The target is a bacterial protein of the SRPBCC family. Its site is a stretch of β-sheet with adjoining loops and the edge of a helix, and the binder is an antibody Fv.

Target sequence: MIQRLVTSQVVNKPLDVVWRFFATPKNLNRITPPRMGFNFVSGFDQEMKEGLLIEYKVQILPLITTSWLTEITYMTPLESFVDEQRIGPYRFWYHEHRFHSLGTQTLVSDTITYSLPFGIIGNSPIPSAFVRSQLQSIFSYRHEKVNAIFNDDN

Starting design: VH: EVQLVQSGAEVKKPGASVKVSCKASGYIFKRDPMHWVRQAPGQGLEWIGGIFPNSGATKYRQKFQGRVTMTADTSTSTVYMELSSLRSEDTAVYYCARKGTPGRFSRDDERGFVWGQGTLVTVSS VL: DVQVTQSPSSLSASVGDRVTITCRSSQSLKISSGINRLSWYLHKPGKAPQLLIYEASNRASGVPDRFSGSGSGTDFTLTISSLQPEDFATYYCMQDDPPPYTFGQGTKVEIK

A model of the two together, with the target as the first chain:
């Protein structure tokens, strides 16, 4: 069953500043919830480009850690990039990042097309509502951290 | 195929408001911003502003700030532009327009505006 | 705000003529990726504007080969190599990075 999550956020920095932040794989750690147990394994120290493979480990359930291999499959600088899961907990993962200049601000948009991960305890699948709730929580945290990084008054 | 279908022509008195609709089809409505552009008689094209349907975020040209409101109804894939405190110089054809964002499967013709058919708004006493 | 100025404001031409329209921007439209954020539109009364050229030089789908765009940075040109009867219209250049998006004042191409 294919599902879609769409979210967007206004960032108080110009496009090229915002683009460089999101197109730098190492910065993903700064906007990912600590409960994910997010740890880079390889690929994070390179500039983003089509074909880049980024490996990390994530905690999908208490005491259950899995590998996630991401490929950057599309990139048009200052406009969009796509990451896709090659190995990971989802059956399908397609994450489109889009960036629109608003002058001194930038609209950052995310469209995630995914199908439910498979359960690892017996043959029980993870319920779609639980997965959707977790994704919404991850993007709420991301929204708050992005605001703290770019939209604070200083 | 991207199609933008606008509401019909309107005649208004000075001081009134007008609300023009633009129904979109042929793309993911929430994915891309919708823009409004007008052309007064004998004048060139003038960008009014835009809306991002998912967030409701808007950006307006400064001269319209305070008089224009753009909204989106994602359930009907429709964007609205309301212009208040109408003056005779607001007489124009109003267009909605959409530009796609490049993606893995985007067509090249999505890199410019695709326009609605236009809505004539006449402001006269 | 970025100003975009077209030249000429109008011209008279015959079917078969070569026509050149220029567009000049008050600042560079070339973004750091190398793309020029300028497009060209054809507009006839009572019809919606039609995209001809995007990103300065790329012809939109379905646009005849007689239309071509060139230029970079601040100076851009639309060329119609051999005017056809359907080409008598007003042509606009437009910049779309950053907002507010701005159009040239238009170039009216009229039959001689």
């Amino acid at each position: 069953m294919i599902q879609r999550l769409v979210t967007s956020q206004v960032v108080n920095k110009p496009l090229d500043v915002v683009w460089r932040f999101f197109a730098t794989p190492k910065n993903l750690n700064r906007i990912t919830p600590p409960r994910m147990g997010f740890n880079f394994v390889s690929g994070f120290d390179q500039e983003m480009k089509e074909g880049l493979l980024i490996e990390y480990k994530v905690q999908i359930l208490p005491l259950i850690t899995t590998s996630w291999l991401t490929e950057i499959t599309y990139m048009t600088p200052l406009e969009s990039f796509v990451d896709e899961q090659r190995i990971g907990p989802y059956r399908f993962w397609y994450h489109e990042h889009r960036f629109h200049s608003l002058g001194t601000q930038t609209l950052v948009s995310d469209t995630i097309t995914y199908s439910l991960p498979f359960g690892i305890i017996g043959n029980s699948p993870i319920p779609s509502a639980f997965v959707r709730s977790q994704l919404q929580s991850i993007f709420s945290y991301r929204h708050e951290k992005v605001n703290a990084i770019f939209n604070d008054d200083n | 195929e991207v199609q933008l279908v606008q509401s019909g022509a309107e005649v208004k008195k000075p001081g009134a408001s007008v609300k023009v609709s633009c129904k979109a089809s042929g793309y993911i409505f929430k994915r891309d911003p919708m823009h409004w552009v007008r052309q007064a008689p004998g004048q060139g094209l003038e960008w009014i502003g835009g809306i991002f349907p998912n967030s409701g975020a808007t950006k307006y040209r400064q001269k319209f700030q305070g008089r224009v409101t753009m909204t989106a109804d994602t359930s009907t894939s429709t964007v609205y532009m309301e212009l208040s405190s109408l003056r005779s110089e607001d007489t124009a054809v109003y267009y909605c327009a959409r530009k796609g964002t490049p993606g893995r499967f985007s067509r090249d013709d999505e890199r410019g505006f695709v326009w609605g058919q236009g809505t004539l708004v006449t402001v006269s006493s | 705000d970025v100003q975009v100025t077209q030249s000429p404001s109008s011209l008279s031409a015959s079917v078969g003529d070569r026509v050149t329209i220029t567009c000049r921007s008050s600042q560079s439209l070339k973004i750091s990726s190398g793309i020029n954020r300028l497009s060209w539109y054809l507009h006839k009364p009572g019809k919606a504007p039609q995209l001809l050229i995007y990103e300065a030089s790329n012809r939109a789908s379905g646009v005849p080969d007689r239309f071509s765009g060139s230029g970079s940075g601040t100076d851009f040109t639309l060329t119609i190599s051999s005017l056809q009867p359907e080409d008598f219209a007003t042509y606009y250049c437009m910049q779309d990075d950053p907002p507010p998006y701005t159009f040239g004042q238009g170039t009216k191409v009229e039959i001689k």

Binder residues are marked HC (heavy chain) or LC (light chain), and unmarked residues belong to the target. Numbering runs sequentially along each chain. Every structure and binding outcome here is a prediction from a modeled interface, not a measurement.

At the start, CDR-H2 lies against target His100, Leu102 and Leu107, CDR-H3 reaches toward Tyr74 and Glu84, and CDR-L1 meets the loop carrying Leu78.

## Mutant 1

With the starting design as the baseline, LC Ile31Leu raises predicted affinity. Both side chains rest against target Leu78, so leucine may simply fit this hydrophobic neighbor better. The contacts do not settle the matter, and the salt bridge from HC Arg111 to Glu79 is lost. The edit is carried forward.

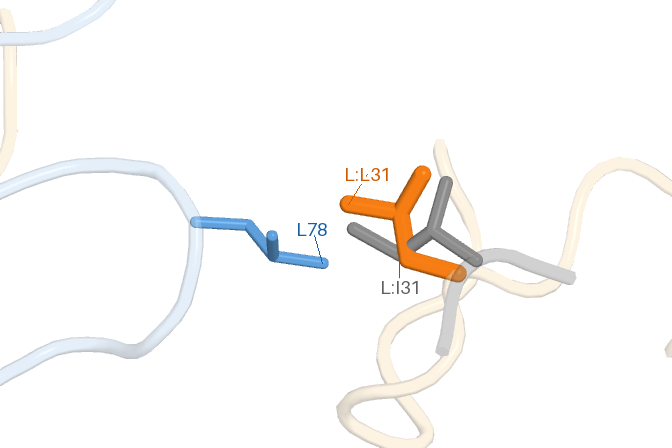
LC Ile31Leu beside target Leu78, with the old side chain gray, the new one orange and the target blue. In every panel, a dashed line is a polar contact in that particular model; only those that persist from model to model count as bonds in the text.

## Mutant 2

Applied to the best design so far, HC Lys30Tyr, HC Ala57Leu and HC Gly103Met are predicted to favor binding. In CDR-H1, tyrosine keeps lysine's contact with Val6 and adds packing and a hydrogen bond to Arg4. In CDR-H2, alanine only grazes Val10, whereas leucine covers Val10, Leu102 and Leu107. In CDR-H3, methionine lies against Glu96 and Arg98, beyond glycine's reach.

Larger side chains probably fill vacant space, though no edit can take individual credit. All three are kept.

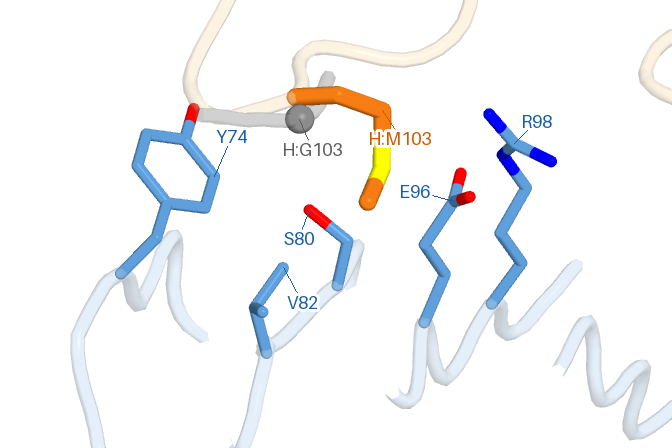
HC Gly103Met with target Tyr74, Ser80, Glu96 and Arg98.

## Mutant 3

The mutant with HC Leu57Met, HC Arg111Thr and LC Asp97Thr is expected to bind far less avidly than the best design so far. No reliable pose emerges to explain why. The edits put at risk leucine's hydrophobic packing, arginine's regained salt bridge to Glu79 and aspartate's hydrogen bond to Ser101.

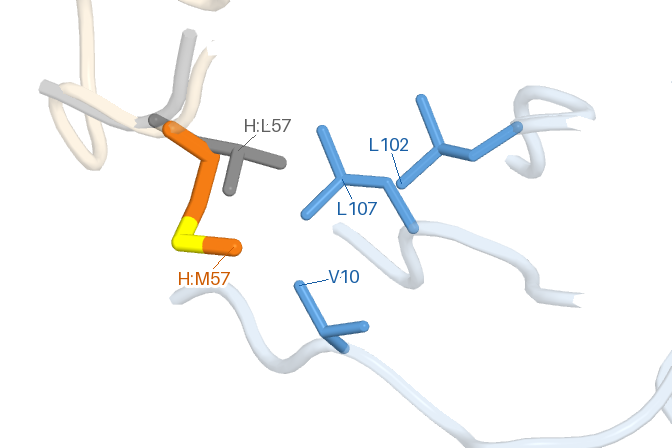
HC Leu57Met with target Val10, Leu102 and Leu107.

## Mutant 4

With HC Tyr30Thr, HC Arg31Glu and HC Met103Gly, the modeled complex weakens. Threonine loses Arg4 and Val6, and glycine gives up Glu96 and Arg98. The charge reversal trades a salt bridge to Glu96 for one to Arg98, with a like charge nearby either way. Lost packing therefore seems the likelier cause.

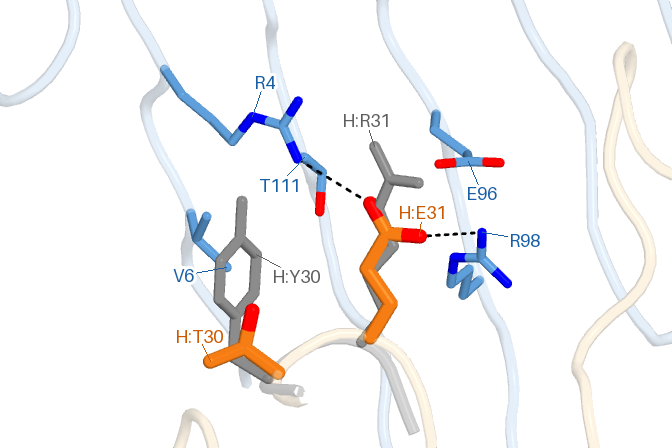
HC Arg31Glu and HC Tyr30Thr with target Arg4, Val6, Glu96 and Arg98.

## Mutant 5

Against the best design so far, HC Phe52Ile, LC Ser33Arg and LC Asp97Asn sharply lower predicted affinity. The mutant cannot be placed with confidence. Isoleucine may fail to replace the ring that spans His100, Leu102 and Leu107, while arginine may crowd Pro77 and Leu78, which serine only brushes. Asparagine could also alter the hydrogen bond to Ser101.

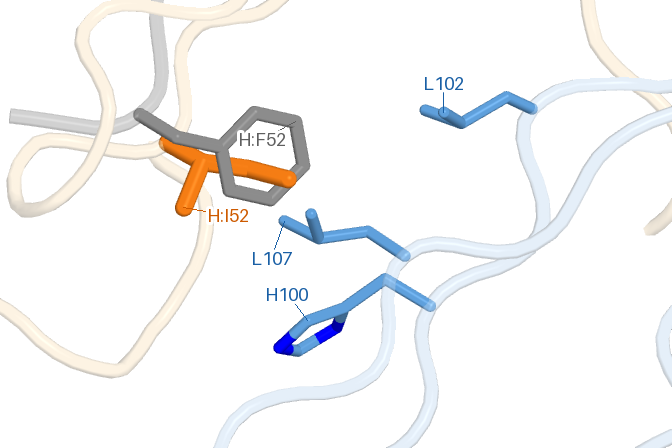
HC Phe52Ile with target His100, Leu102 and Leu107.

## Mutant 6

Together, HC Phe52Ser, HC Pro102Thr and HC Arg104Gln are predicted to disfavor binding strongly. They remove the aromatic ring, the proline whose backbone hydrogen-bonds to Ser80, and the charge that pairs with Glu84. Any of these could matter, but the new geometry is too uncertain to tell.

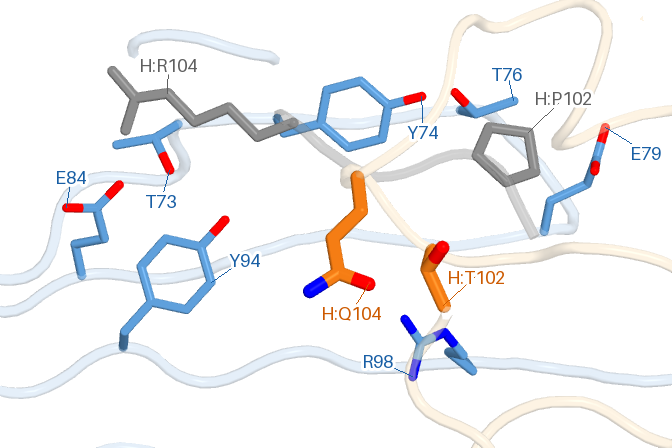
HC Arg104Gln and HC Pro102Thr, laid onto the earlier pose, with target Tyr74, Thr76, Glu79 and Glu84.

## Mutant 7

The LC Ser32Arg mutant is expected to bind far less avidly than the best design so far. In CDR-L1, serine hydrogen-bonds to Asp16 on the target helix. Arginine makes a salt bridge there but also approaches Arg20. The pose shifts, and HC Arg104 loses contact with Thr73.

This single edit shows that a new salt bridge need not help: repulsion or bulk probably outweighs it.

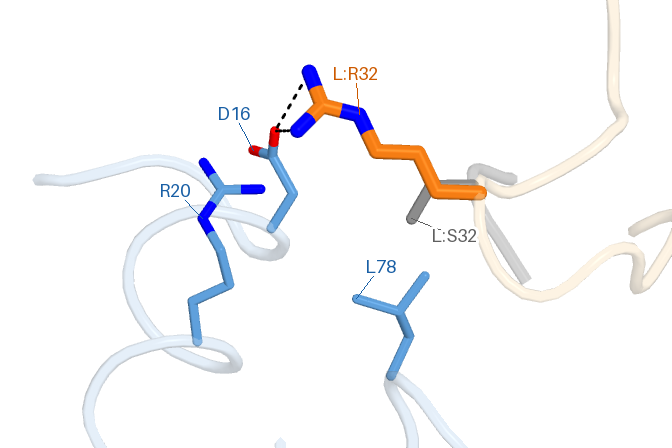
LC Ser32Arg with target Asp16, Arg20 and Leu78.

## Mutant 8

With HC Pro102Val, HC Arg107Gly and LC Ser32Thr, the modeled complex weakens greatly. Valine touches Thr76 but lacks proline's backbone hydrogen bond to Ser80, and neighboring HC Met103 leaves Glu96 and Arg98. Threonine retains the bond to Asp16, and HC position 107 has no lasting target contact before or after. A change in the shape of CDR-H3 is a plausible cause.

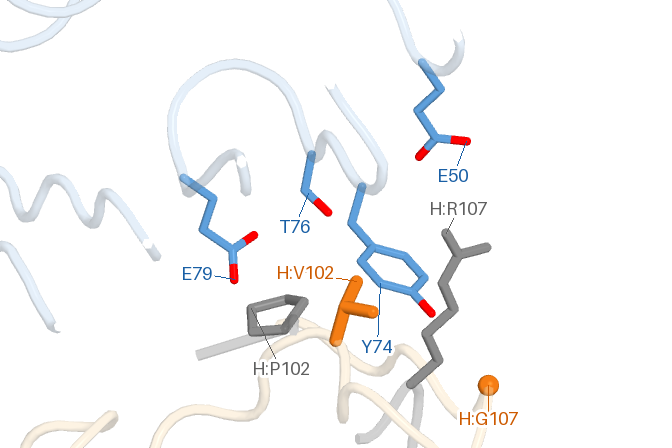
HC Pro102Val and HC Arg107Gly with target Glu50, Tyr74, Thr76 and Glu79.

## Mutant 9

Relative to the best design so far, HC Tyr30Thr, HC Met103Pro and LC Ser32Arg greatly lower predicted affinity. Threonine loses Arg4, proline loses Glu96 and Arg98, and arginine again pairs with Asp16 close to Arg20. The LC edit is very costly alone, so the share due to lost HC packing is unclear.

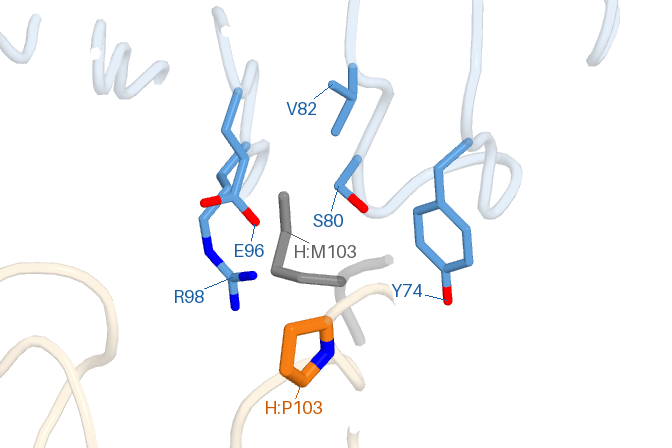
HC Met103Pro with target Tyr74, Ser80, Glu96 and Arg98.

## Mutant 10

Applied to the best design so far, HC Arg31Glu, HC Phe52Tyr and LC Asp97Gln are predicted to favor binding. Glutamate makes little contact and forfeits the salt bridge to Glu96, but it removes a positive charge from beside Arg4 and Arg98. Tyrosine preserves the ring's packing on His100, Leu102 and Leu107. In CDR-L3, glutamine rests against Ser101 in place of a hydrogen bond.

Relief of repulsion may contribute, although HC Arg31Glu also appears in mutant 4 and is never tested alone. All three edits are carried forward.

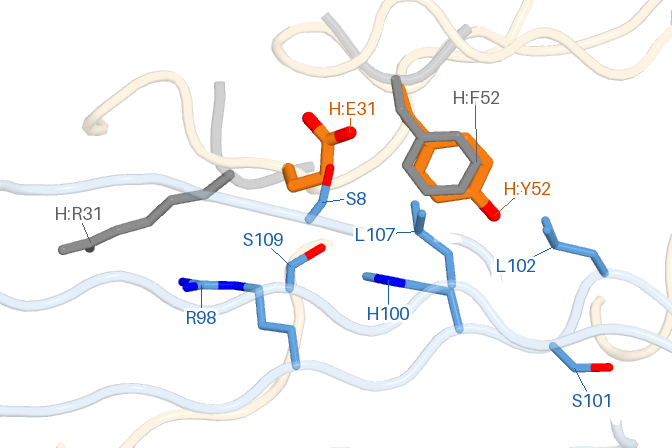
HC Arg31Glu and HC Phe52Tyr with target Arg98, His100, Leu102 and Leu107.

## Mutant 11

The mutant with HC Tyr30Met, HC Ser55Tyr and HC Leu57Ile is expected to bind less avidly than the best design so far. The new tyrosine spreads over Val6, Thr7, Ser8, Leu107 and Ser109, a surface serine hardly reaches. However, isoleucine trades Leu102 for Val10, methionine loses light contacts with Arg4 and Thr111, and HC Asn54 leaves Val6. The added packing apparently does not repay what is disturbed.

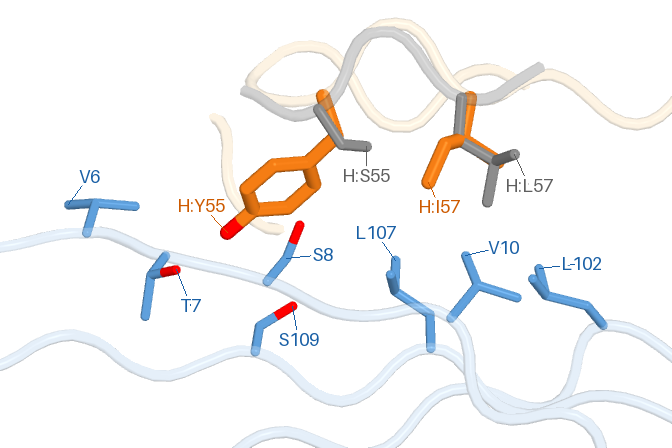
HC Ser55Tyr and HC Leu57Ile with target Val6, Ser8, Val10, Leu102 and Leu107.

## Mutant 12

With HC Lys59Gln, HC Pro102Met and HC Arg104Tyr, the modeled complex weakens greatly. Glutamine stays on Leu102 and adds a hydrogen bond to its backbone. Methionine, however, loses proline's hold on Tyr74, Thr76, Glu79 and Ser80, and tyrosine exchanges the Glu84 salt bridge for a backbone hydrogen bond to Arg98. HC Thr101 also loses its bond to His100, suggesting that much of CDR-H3 is unseated.

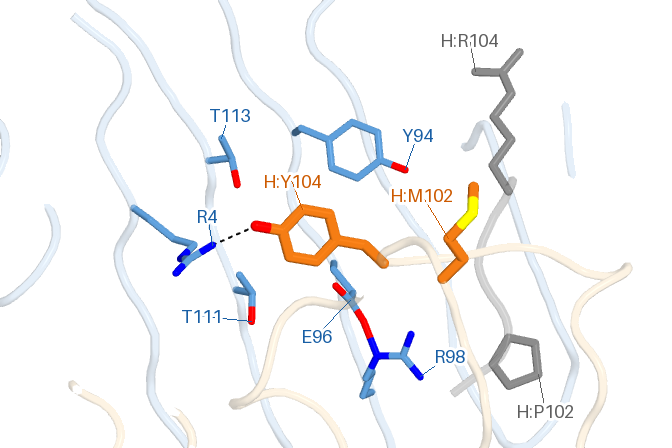
HC Arg104Tyr and HC Pro102Met, with the old binder laid onto the new pose, beside target Tyr94, Glu96 and Arg98.

## Mutant 13

Against the best design so far, HC Leu57Asn, HC Thr101Tyr and LC Glu55Asp sharply lower predicted affinity. Without a dependable pose, the reasons are tentative. Asparagine brings a polar group to Leu102 and Leu107, and tyrosine may be too large for threonine's place beside Arg98 and His100. Aspartate keeps the negative charge that sits near Glu79.

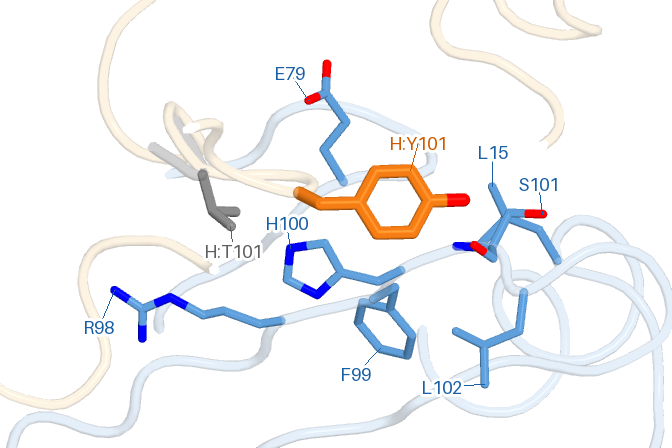
HC Thr101Tyr, laid onto the earlier pose, with target Glu79, Arg98 and His100.

## Mutant 14

In combination, HC Tyr30Thr, HC Pro102Tyr and HC Met103Ile are predicted to disfavor binding strongly. The new contacts cannot be assigned. HC Tyr30 touches the target only lightly in the best design so far, so suspicion falls on the CDR-H3 pair, which together cover Tyr74, Ser80, Glu96 and Arg98.

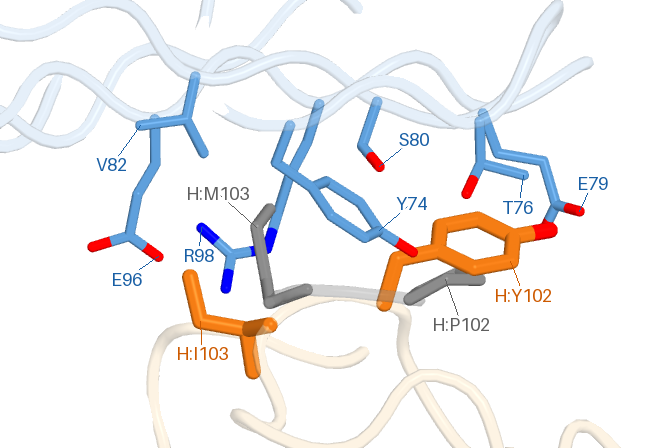
HC Pro102Tyr and HC Met103Ile, laid onto the earlier pose, with target Tyr74, Ser80, Glu96 and Arg98.

## Mutant 15

The mutant with HC Tyr52Trp, HC Pro102Tyr and LC Gln97Asp is expected to bind far less avidly than the best design so far. Its placement is uncertain. Aspartate already sits beside Ser101 in earlier designs, so likelier causes are tryptophan's bulk near His100 and the loss of proline's rigidity near Ser80.

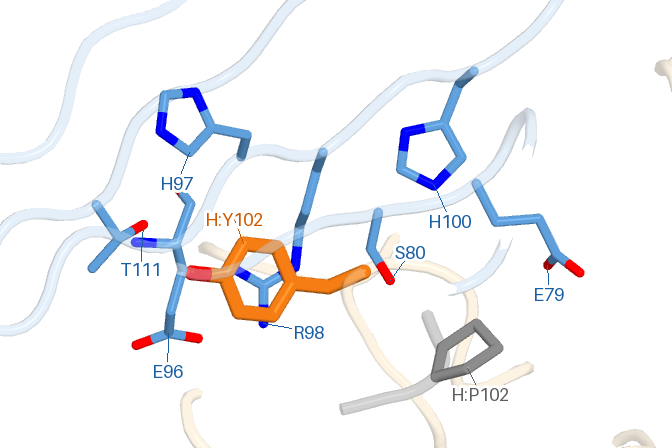
HC Pro102Tyr, laid onto the earlier pose, with target Glu79, Ser80, Arg98 and His100.

## Mutant 16

With HC Thr101Ser, LC Leu31Lys and LC Gln97Ser, the modeled complex weakens greatly, and no trustworthy pose results. Lysine places a charge where leucine meets hydrophobic Leu78. The two serines may also offer less packing against Arg98 and Ser101.

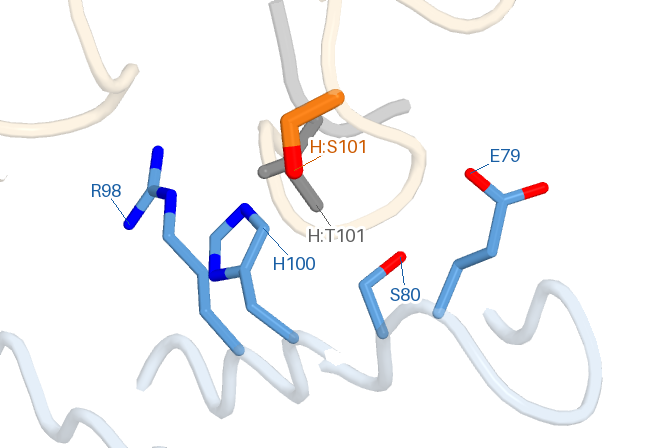
HC Thr101Ser, laid onto the earlier pose, with target Glu79, Ser80, Arg98 and His100.

## The resulting design

Mutant 10 is the best overall and is predicted to bind far better than the start, with moderate confidence in its modeled interface. It carries HC Lys30Tyr, HC Arg31Glu, HC Phe52Tyr, HC Ala57Leu, HC Gly103Met, LC Ile31Leu and LC Asp97Gln.

Final design: VH: EVQLVQSGAEVKKPGASVKVSCKASGYIFYEDPMHWVRQAPGQGLEWIGGIYPNSGLTKYRQKFQGRVTMTADTSTSTVYMELSSLRSEDTAVYYCARKGTPMRFSRDDERGFVWGQGTLVTVSS VL: DVQVTQSPSSLSASVGDRVTITCRSSQSLKLSSGINRLSWYLHKPGKAPQLLIYEASNRASGVPDRFSGSGSGTDFTLTISSLQPEDFATYYCMQDQPPPYTFGQGTKVEIK

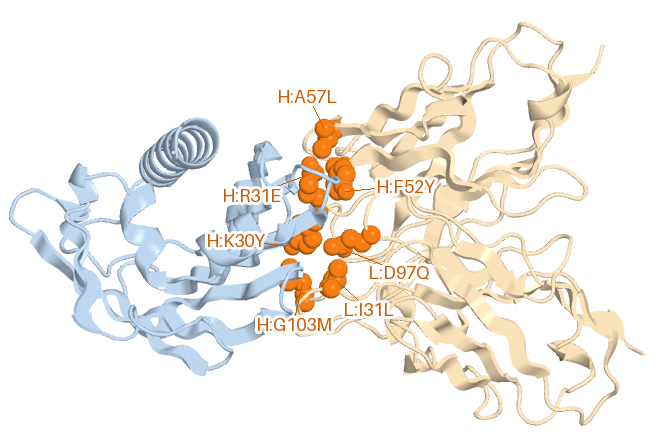
The whole final complex, with the target pale blue, the binder pale orange and side chains that differ from the start as orange spheres.

Because most edits come in groups, most preferences at single positions are inferences. In CDR-H3, the predictions favor a compact hydrogen-bonding HC Thr101 at His100, a rigid HC Pro102 at Ser80, a long HC Met103 across Glu96 and Arg98, and a positive HC Arg104 at Glu84. The hydrophobic patch at Leu102 and Leu107 suits a single aromatic ring at HC position 52 and leucine at HC position 57. On the light chain, they favor LC Leu31 against Leu78 and the small, neutral LC Ser32 beside Asp16.

The predictions argue against replacing HC Pro102, putting polar or charged groups on the target's leucines, and reaching for a salt bridge with a bulky side chain when a like charge lies next to its partner.